User: The target is a putative bacteriophage protein from Serratia: MSMSNIQLKLKRRCDFADMFVAGAFSKVVATKNDKGRWQLFGLSTAGNMAVFVEKARGDVREWSGLDYLAKFCANIGIEKWEVHARIK
The starting binder is an antibody Fv: VH: EVQLLESGGGLVQPGGSLRLSCAASGFTSDDAIMSWVRQAPGKGLEWVSTIGIDGITTYDAESVKGRFTISRDNSKNTLYLQMNSLRAEDTAVYYCAKFDVLKYLTGNYEDFDPWGQGTLVTVSS VL: QSALTQPRSVSGSPGQSVTISCTGTRSDFGDDNGLSWYQQHPGKAPKVIIYDASERPSGVPDRFSGSKSGNTASLTISGLQAEDEADYYCSADGDGKMLFGGGTKVTVL

Computed backbone of the complex, before any changes:
């Protein structure tokens, strides 16, 4: 995108949590991928970087339901996060 | 649909100042990166400045650094460009552009928001 | 400051294909930099016709195609039509700055 180069980064749970605690994200957002599974990312304060939660093998971590994702967020101290449903 | 409208252009002497505005209307979100791009008469496009969604992180072209200040007021859906120490080479049509980051990242991306139609700034004695 | 390099003009007859090149440095075309193409008709604002090097926004005809290899990007207009006569700009966006090419005028003969 010419006007917005969004850098995509992957961080494992602990690094993701550390970034959150450090105030790196303006939002934490849950979104569905093409397979209908949930992914979680933090959007940088400037909006030019999105950090996805990584599973141990270098892939983006997925959740099958928002209940599981809510438990993940609670366990790392994220009290407010957004759900953006895919509308097509 | 989002519409962008630039205003505040006009004739100004070298060394003078102007403040440009860009009003966004229609359904918008605060999660957009916004930019100014200018075009001198008969010339190509030149990036001027960009501001992040936080309203704090800014990037300026070297040709305007220290003279122009980009800012935004998300409560009014408005982007600004304060232009100081204007020079003849700043004469251009100034365009406003907006990129909705969350729509892009969440797969709700359908069309690009159109640029505004521009506002003319003429710096001449 | 550093501009992307485009030819000044290209031309073709209706139905033919034209290709516009866009060349920058490695830093201009870094791994994370966005690459877009803009079309501008006289007196009008530019509009995006290619983003992410090769993707078309909704409503852009499939005769417009883009590619990128190394430090060079290309826009190809196949099946050239009269309304394709316009100025075309490439843009590289990243690393806290945005670059435009000098623009290419496409003439339909």
């Amino acid at each position: 995108m010419s006007m917005s180069n969004i850098q995509l980064k992957l961080k494992r749970r602990c690094d993701f949590a550390d970034m959150f605690v450090a105030g790196a994200f303006s939002k934490v957002v849950a979104t569905k991928n093409d397979k209908g599974r949930w992914q979680l990312f933090g959007l940088s304060t400037a909006g030019n970087m999105a950090v996805f939660v990584e599973k141990a093998r270098g892939d983006v971590r997925e959740w099958s339901g928002l209940d599981y994702l809510a438990k993940f967020c609670a366990n790392i101290g994220i009290e407010k996060w957004e759900v953006h449903a895919r509308i097509k | 649909e989002v519409q962008l409208l630039e205003s505040g252009g006009g004739l100004v002497q070298p060394g003078g100042s102007l403040r440009l505005s860009c009003a966004a209307s229609g359904f918008t979100s605060d999660d957009a990166i916004m930019s100014w791009v200018r075009q001198a008469p008969g010339k190509g496009l030149e990036w001027v400045s960009t501001i992040g969604i936080d309203g704090i992180t800014t990037y300026d072209a070297e040709s305007v650094k220290g003279r122009f200040t980009i800012s935004r007021d998300n409560s009014k859906n408005t982007l600004y460009l304060q232009m100081n120490s204007l020079r003849a080479e700043d004469t251009a049509v100034y365009y406003c552009a907006k990129f909705d980051v969350l729509k892009y990242l969440t797969g709700n991306y359908e069309d690009f928001d159109p640029w505004g139609q521009g506002t003319l700034v003429t710096v001449s004695s | 400051q550093s501009a992307l390099t485009q030819p000044r003009s290209v031309s073709g007859s209706p139905g033919q294909s034209v290709t516009i090149s866009c060349t920058g440095t490695r830093s201009d075309f870094g791994d994370d930099n966005g690459l877009s193409w803009y079309q501008q008709h006289p007196g009008k604002a530019p509009k995006v016709i290619i983003y992410d090097a090769s993707e078309r926004p909704s409503g852009v005809p499939d005769r417009f195609s883009g590619s990128k290899s190394g430090n060079t990007a290309s826009l190809t207009i196949s099946g050239l039509q009269a309304e394709d006569e316009a100025d075309y700009y490439c843009s590289a966006d990243g690393d806290g700055k945005m670059l435009f090419g000098g623009g290419t005028k496409v003439t339909v003969l």
Where does it sit?

Advisor: It covers the target's N-terminal tail (M1 to I6), a strand surface including K27, F41, L43 and H84, and the T45 to N48 loop. Numbering is sequential along each chain; binder residues carry VH or VL, and unprefixed residues are the target's. All structures and binding effects here are computed estimates, with nothing measured. Each mutant is compared with the reference, the best design so far.

User: What happens with VH F99V, VH L105H, VH F112I and VL D52G?

Advisor: In CDR-H3, VH F99 packs against M1, M3 and I6, VH L105 against I6, F41 and A50, and VH F112 grazes M1. VL D52 has no steady contact. The mutant is predicted to be severely damaging. Valine and histidine keep the same partners, but the pose shifts. Polar histidine may suit that hydrophobic patch poorly.

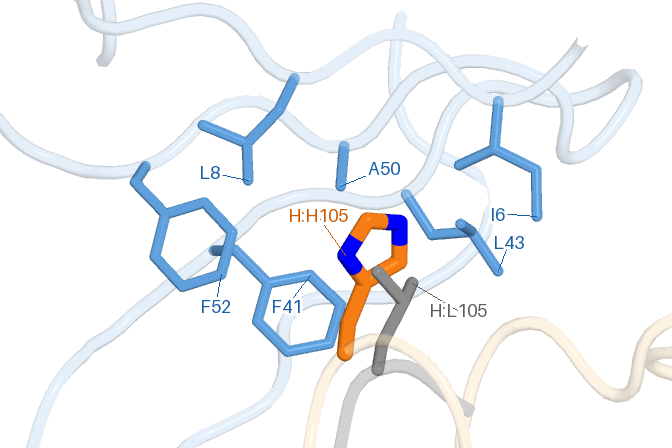
VH L105H near I6, F41 and A50, with the old side chain gray, the new one orange and target residues blue. Here and below, any dashes link polar atoms that lie close in one sampled model; the discussion ignores those that don't recur across predictions.

User: And VH I33Y, VH S35Y, VH T57E and VH N108D?

Advisor: VH I33 and VH S35 only brush the target, VH T57 rests on A46, and VH N108 hydrogen-bonds to the A85 and I87 backbone. This set is predicted to be damaging. The tyrosines add contacts with the tail and loop, but the aspartate makes none, and hydrogen bonds from CDR-H2 to T45 and N48 vanish. Aspartate cannot donate hydrogen bonds as asparagine does, which may contribute.

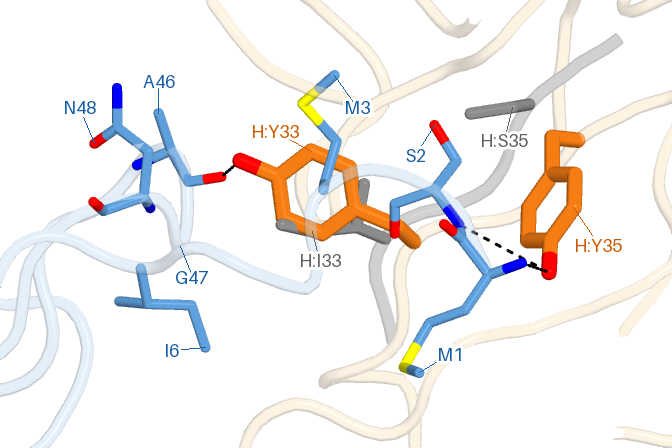
VH I33Y and VH S35Y beside M1, M3, A46 and N48.

User: How about VH I53V, VH D54N, VH L102I and VL D32H?

Advisor: VH I53 and VH D54 hold the loop backbone at A46 and T45, VH L102 lies on K27, F41, L43 and H84, and VL D32 skims N5. The changes are predicted to be tolerated, with no clear gain, so the reference stays. Both backbone bonds survive and isoleucine keeps leucine's partners, probably because those swaps preserve shape and chemistry fairly well.

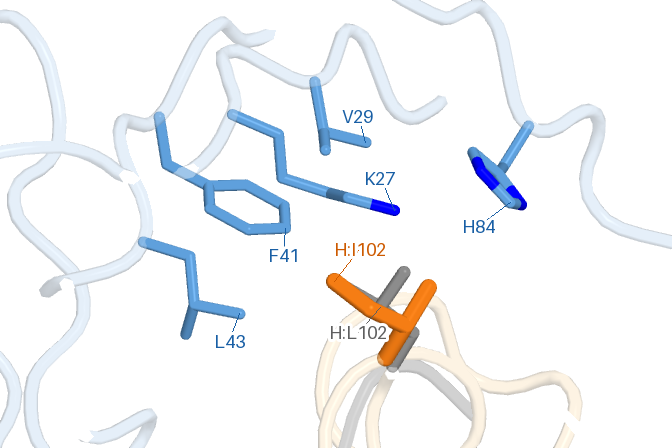
VH L102I among K27, F41, L43 and H84.

User: What of VH S35L, VH T57P, VL G34D and VL G94S?

Advisor: VH S35 grazes M3, VH T57 sits on A46, and both glycines lightly touch N5. Together they are predicted to be highly damaging. No reliable pose emerges, so contacts cannot explain it. Adding a proline and replacing glycines could distort the binder's loops.

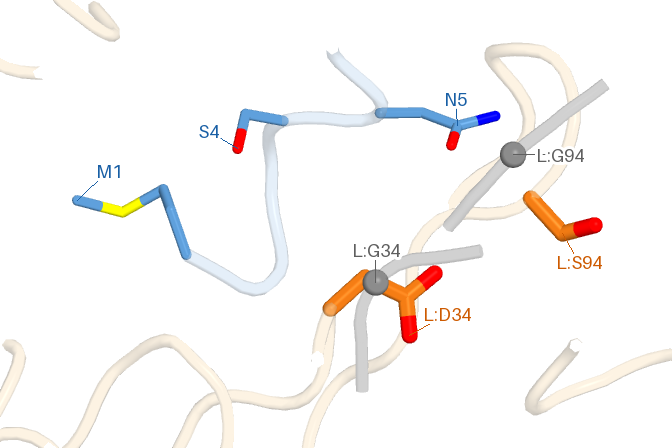
VL G34D and VL G94S near M1, S4 and N5.

User: What do VH T106E and VL M98T do?

Advisor: VH T106 packs against T31, F41 and H84, and VL M98 against M3. The pair is predicted to be tolerated, about level with the reference, which is retained. Glutamate hydrogen-bonds to H84 but gives up T31 and F41, while the new VL threonine still reaches M3. The polar gain may simply offset lost packing.

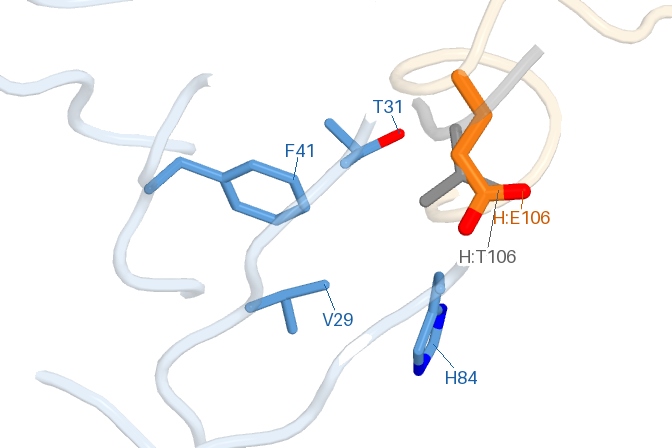
VH T106E with T31, F41 and H84.

User: And VL G94T with VL G96F?

Advisor: Both are in CDR-L3, where VL G94 brushes N5 and VL G96 has no steady partner. The combination is predicted to be advantageous and becomes the reference. Phenylalanine now packs on N48, and VL D52 reaches M3. Three hydrogen bonds elsewhere disappear, so the added packing plausibly outweighs them, though neither mutation is assessed alone.

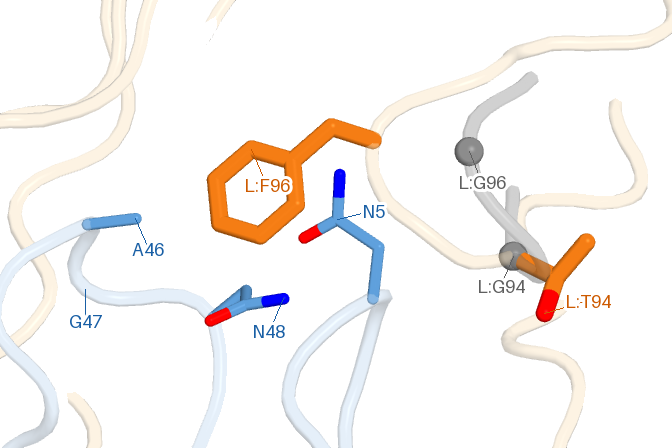
VL G96F and VL G94T near N5, A46 and N48, with the old binder laid onto the new pose.

User: What about VH I56A, VH D113I, VL A53V and VL D93T?

Advisor: Only VL D93 touches the target, and just faintly, at S4 and N5. This mutant is predicted to be advantageous, and all four mutations carry forward. Threonine merely grazes N5 and the others make no steady contact, so the interface offers no explanation. Removing two negative charges might matter.

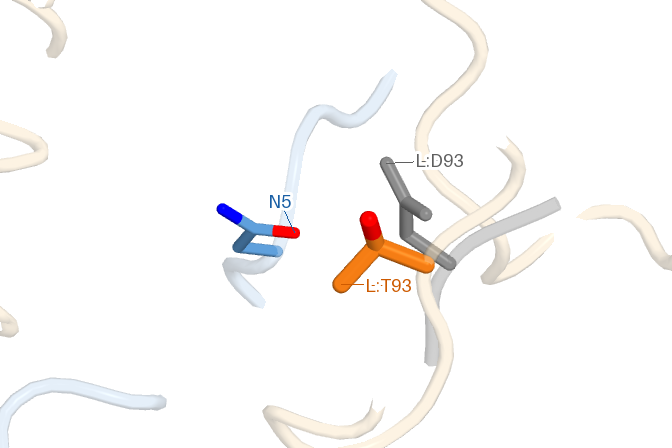
VL D93T beside N5.

User: How do VH T57L, VH G107S, VL D95N and VL F96Y fare?

Advisor: VH T57 packs on A46 and VL F96 on N48, while VH G107 skims R86 and VL D95 skims Q7. They are predicted to be damaging. Leucine keeps A46, and tyrosine keeps N48 while adding a hydrogen bond to the A46 backbone. The contacts do not account for the decline.

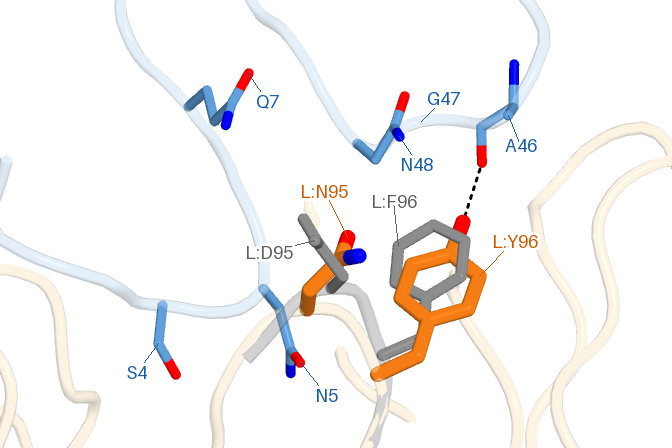
VL F96Y and VL D95N near S4, Q7, A46 and N48.

User: And VH G52A, VH F99I, VH Y104W and VL T93V?

Advisor: VH F99 now lies against N5 and I6. VH G52 just reaches A46, and VH Y104 and VL T93 brush the tail. The result is predicted to be severely damaging. The model finds no dependable pose, leaving the cause open; reshaping two CDR-H3 aromatics beside the tail is one possibility.

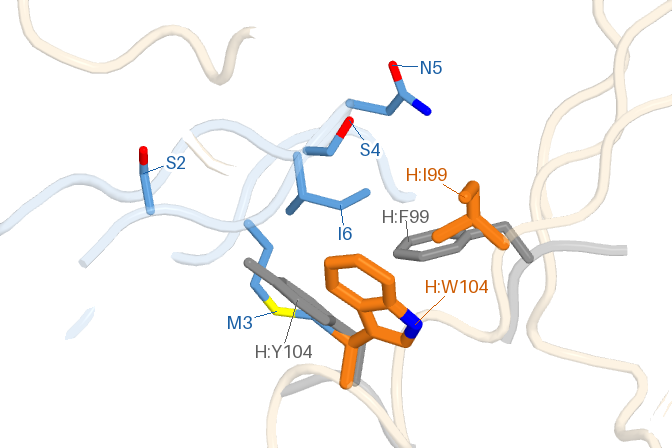
VH Y104W and VH F99I along S2 to I6.

User: What follows from VH G52Y, VH T57K, VH F99L and VL D52M?

Advisor: VH G52 and VH T57 border A46, VH F99 contacts N5 and I6, and VL D52 meets M3. This group is predicted to be damaging. Tyrosine gains contacts with N5 and the loop, and lysine adds N48, but leucine loses the target and the VH D54 backbone bond to T45 breaks. The added bulk may displace the loop.

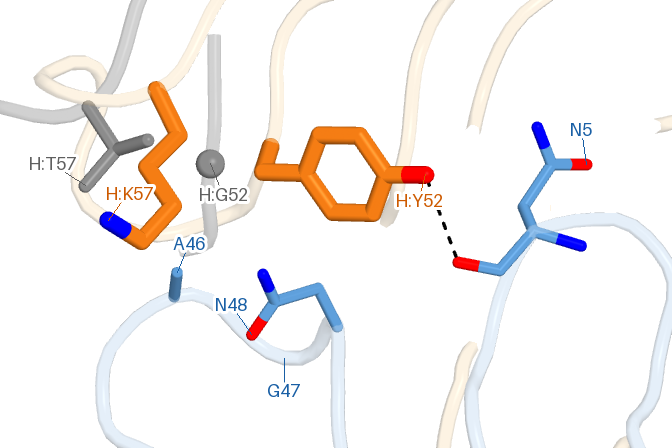
VH G52Y and VH T57K near N5, A46, G47 and N48.

User: What about VH T28N, VH D31N, VH M34E and VL D31G?

Advisor: VH D31, in CDR-H1, forms a salt bridge with K27; the other three lack steady contacts. The set is predicted to be advantageous, making it the new reference. Asparagine hydrogen-bonds to K27, so a charge pair seems unnecessary there. The others still make no steady contact, and the source of the gain is unclear.

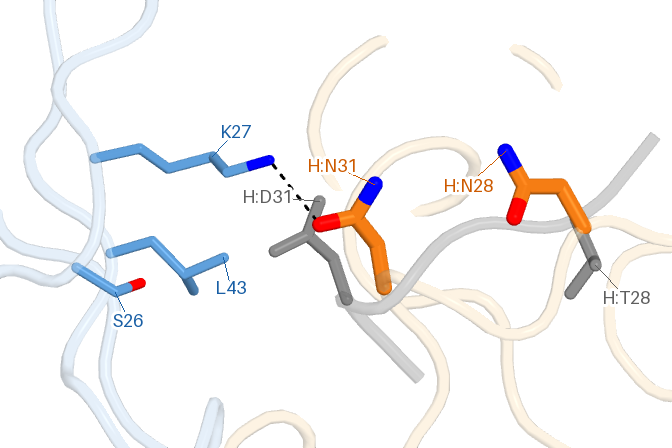
VH D31N and VH T28N near S26, K27 and L43.

User: And VH N31L, VH Y104W, VH L105I and VL D95N?

Advisor: VH N31 bonds to K27, VH Y104 rests on S2, VH L105 covers I6, F41 and A50, and VL D95 grazes N5 and Q7. These are predicted to be strongly damaging. No trustworthy pose remains to inspect. Leucine cannot hydrogen-bond to K27, and isoleucine's branching may fit the hydrophobic patch less well.

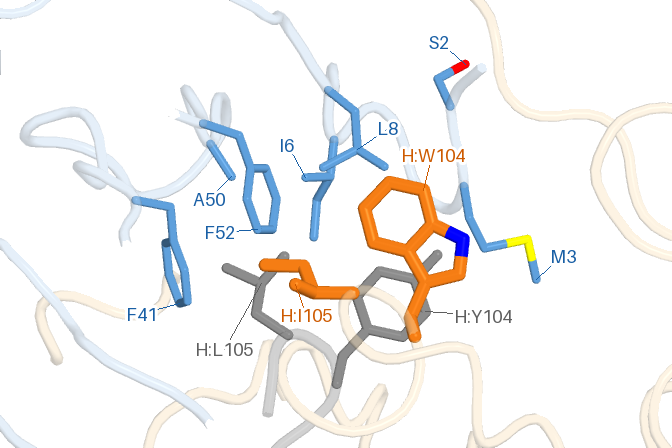
VH L105I and VH Y104W near S2, I6, F41 and A50.

User: How about VH G52A, VL G31E, VL N33Y and VL G34H?

Advisor: VL G34, in CDR-L1, makes a backbone hydrogen bond with S2. VL N33 brushes M1 and S2, VH G52 brushes A46, and VL G31 has no steady partner. The mutant is predicted to be very damaging. Histidine packs on M3 and S4 without the S2 bond. Alanine meets A46, while VH D54 and VH T57 lose packing on the loop. Both glycines may leave room for a close approach.

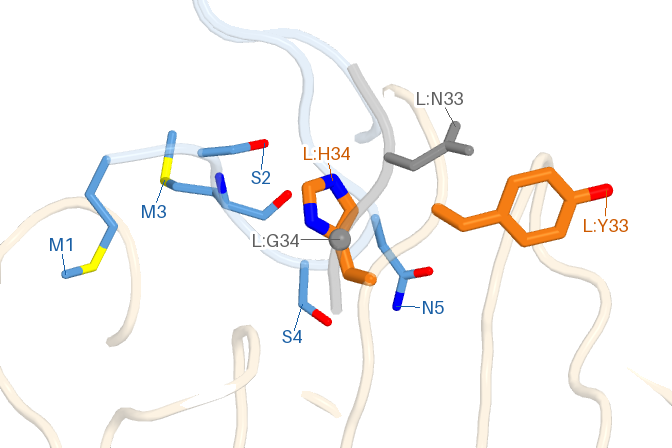
VL G34H and VL N33Y along M1 to N5.

User: What happens with VH I53L, VH F112K, VH I113D and VL G31D?

Advisor: VH I53 packs on L43, A46 and G47, and VH I113 has by now settled against M3; the other two lack steady contacts. The combination is predicted to be damaging. Leucine keeps the A46 backbone bond but packs only on G47, aspartate bonds to the M3 backbone, and VH N31 loses its K27 bond. Two mutations restore aspartates removed in advantageous mutants, hinting that those charges are unhelpful.

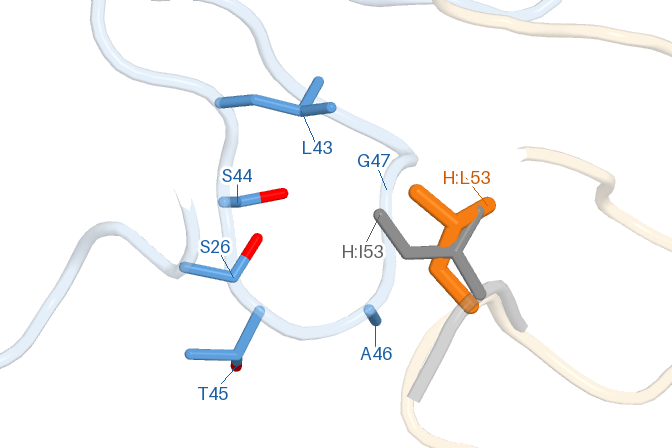
VH I53L beside L43, A46 and G47.

User: And VH F99S, VH Y104H, VH G107Y and VH N108S?

Advisor: VH F99 packs on M3 and I6 and VH Y104 on S2, while VH G107 and VH N108 skim R86 and I87. This CDR-H3 mutant is predicted to be severely damaging. The serine replacing VH F99 loses I6, histidine moves onto it, the new tyrosine reaches I87, and the K27 hydrogen bond disappears. Smaller, more polar residues probably cradle the hydrophobic tail less well.

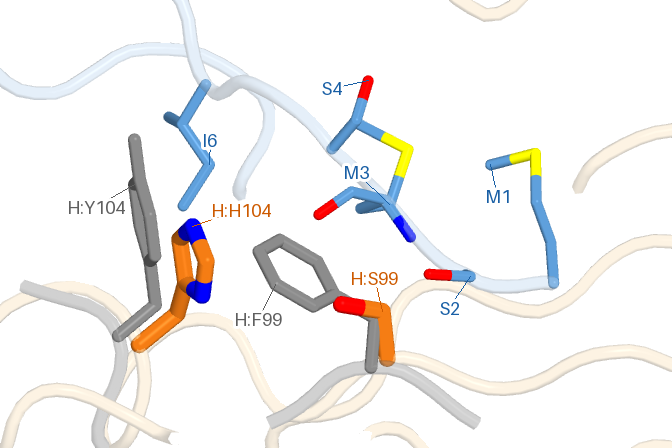
VH Y104H and VH F99S along M1 to I6.

User: What of VH I53Y, VH F99Y, VH L105F and VL G34P?

Advisor: VH I53 lies on L43 and the loop, VH F99 on M3 and I6, and VH L105 on I6, F41 and A50; VL G34 bonds to S2. Together these are predicted to be highly damaging. VH Y53 and VH F105 touch more residues, but VH Y99 loses I6, and proline, lacking a backbone NH, loses the S2 bond. The larger rings may crowd an already filled surface.

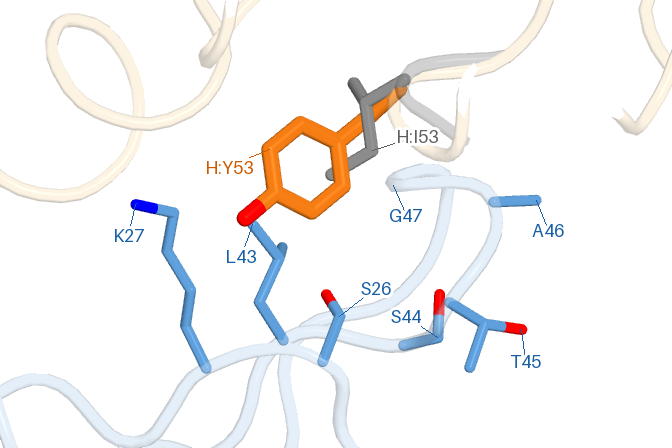
VH I53Y near S26, K27, L43, A46 and G47.

User: Which design is best overall?

Advisor: The one combining the three advantageous mutants, with a confidently modelled interface and a large predicted improvement over the start: VH: EVQLLESGGGLVQPGGSLRLSCAASGFNSDNAIESWVRQAPGKGLEWVSTIGIDGATTYDAESVKGRFTISRDNSKNTLYLQMNSLRAEDTAVYYCAKFDVLKYLTGNYEDFIPWGQGTLVTVSS VL: QSALTQPRSVSGSPGQSVTISCTGTRSDFGGDNGLSWYQQHPGKAPKVIIYDVSERPSGVPDRFSGSKSGNTASLTISGLQAEDEADYYCSATTDFKMLFGGGTKVTVL

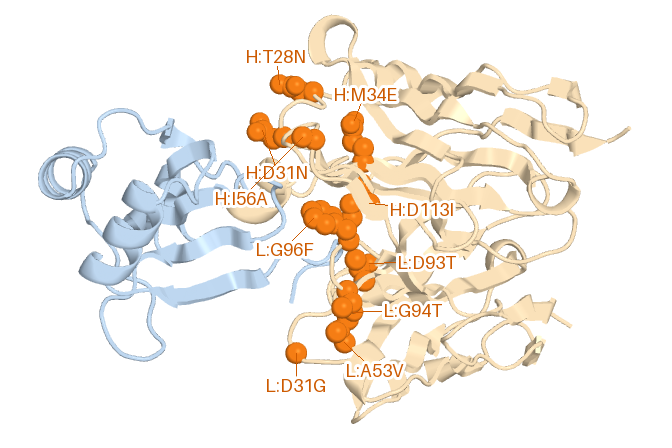
The whole final complex, with the target pale blue, the binder pale orange and side chains that differ from the start as orange spheres.

User: What does this target want from a binder?

Advisor: The predictions favor a hydrophobic CDR-H3, with VH F99 on M3 and I6, VH V101 on I6 and L43, and VH L105 on I6, F41 and A50. Near H84, VH L102 and VH T106 appear more forgiving. For the T45 to N48 loop, they favor isoleucine or valine at VH 53 with its backbone bond to A46, threonine at VH 57 and phenylalanine at VL 96. Glycine seems to suit VH 52 and VL 34, and neutral asparagine at VH 31 suffices for K27.

They disfavor replacing VH F99, VH Y104 or VH L105, crowding the loop, and restoring the removed aspartates. Extra contacts alone do not ensure better predicted binding. Because every mutant combines mutations, these preferences for single positions remain inferences.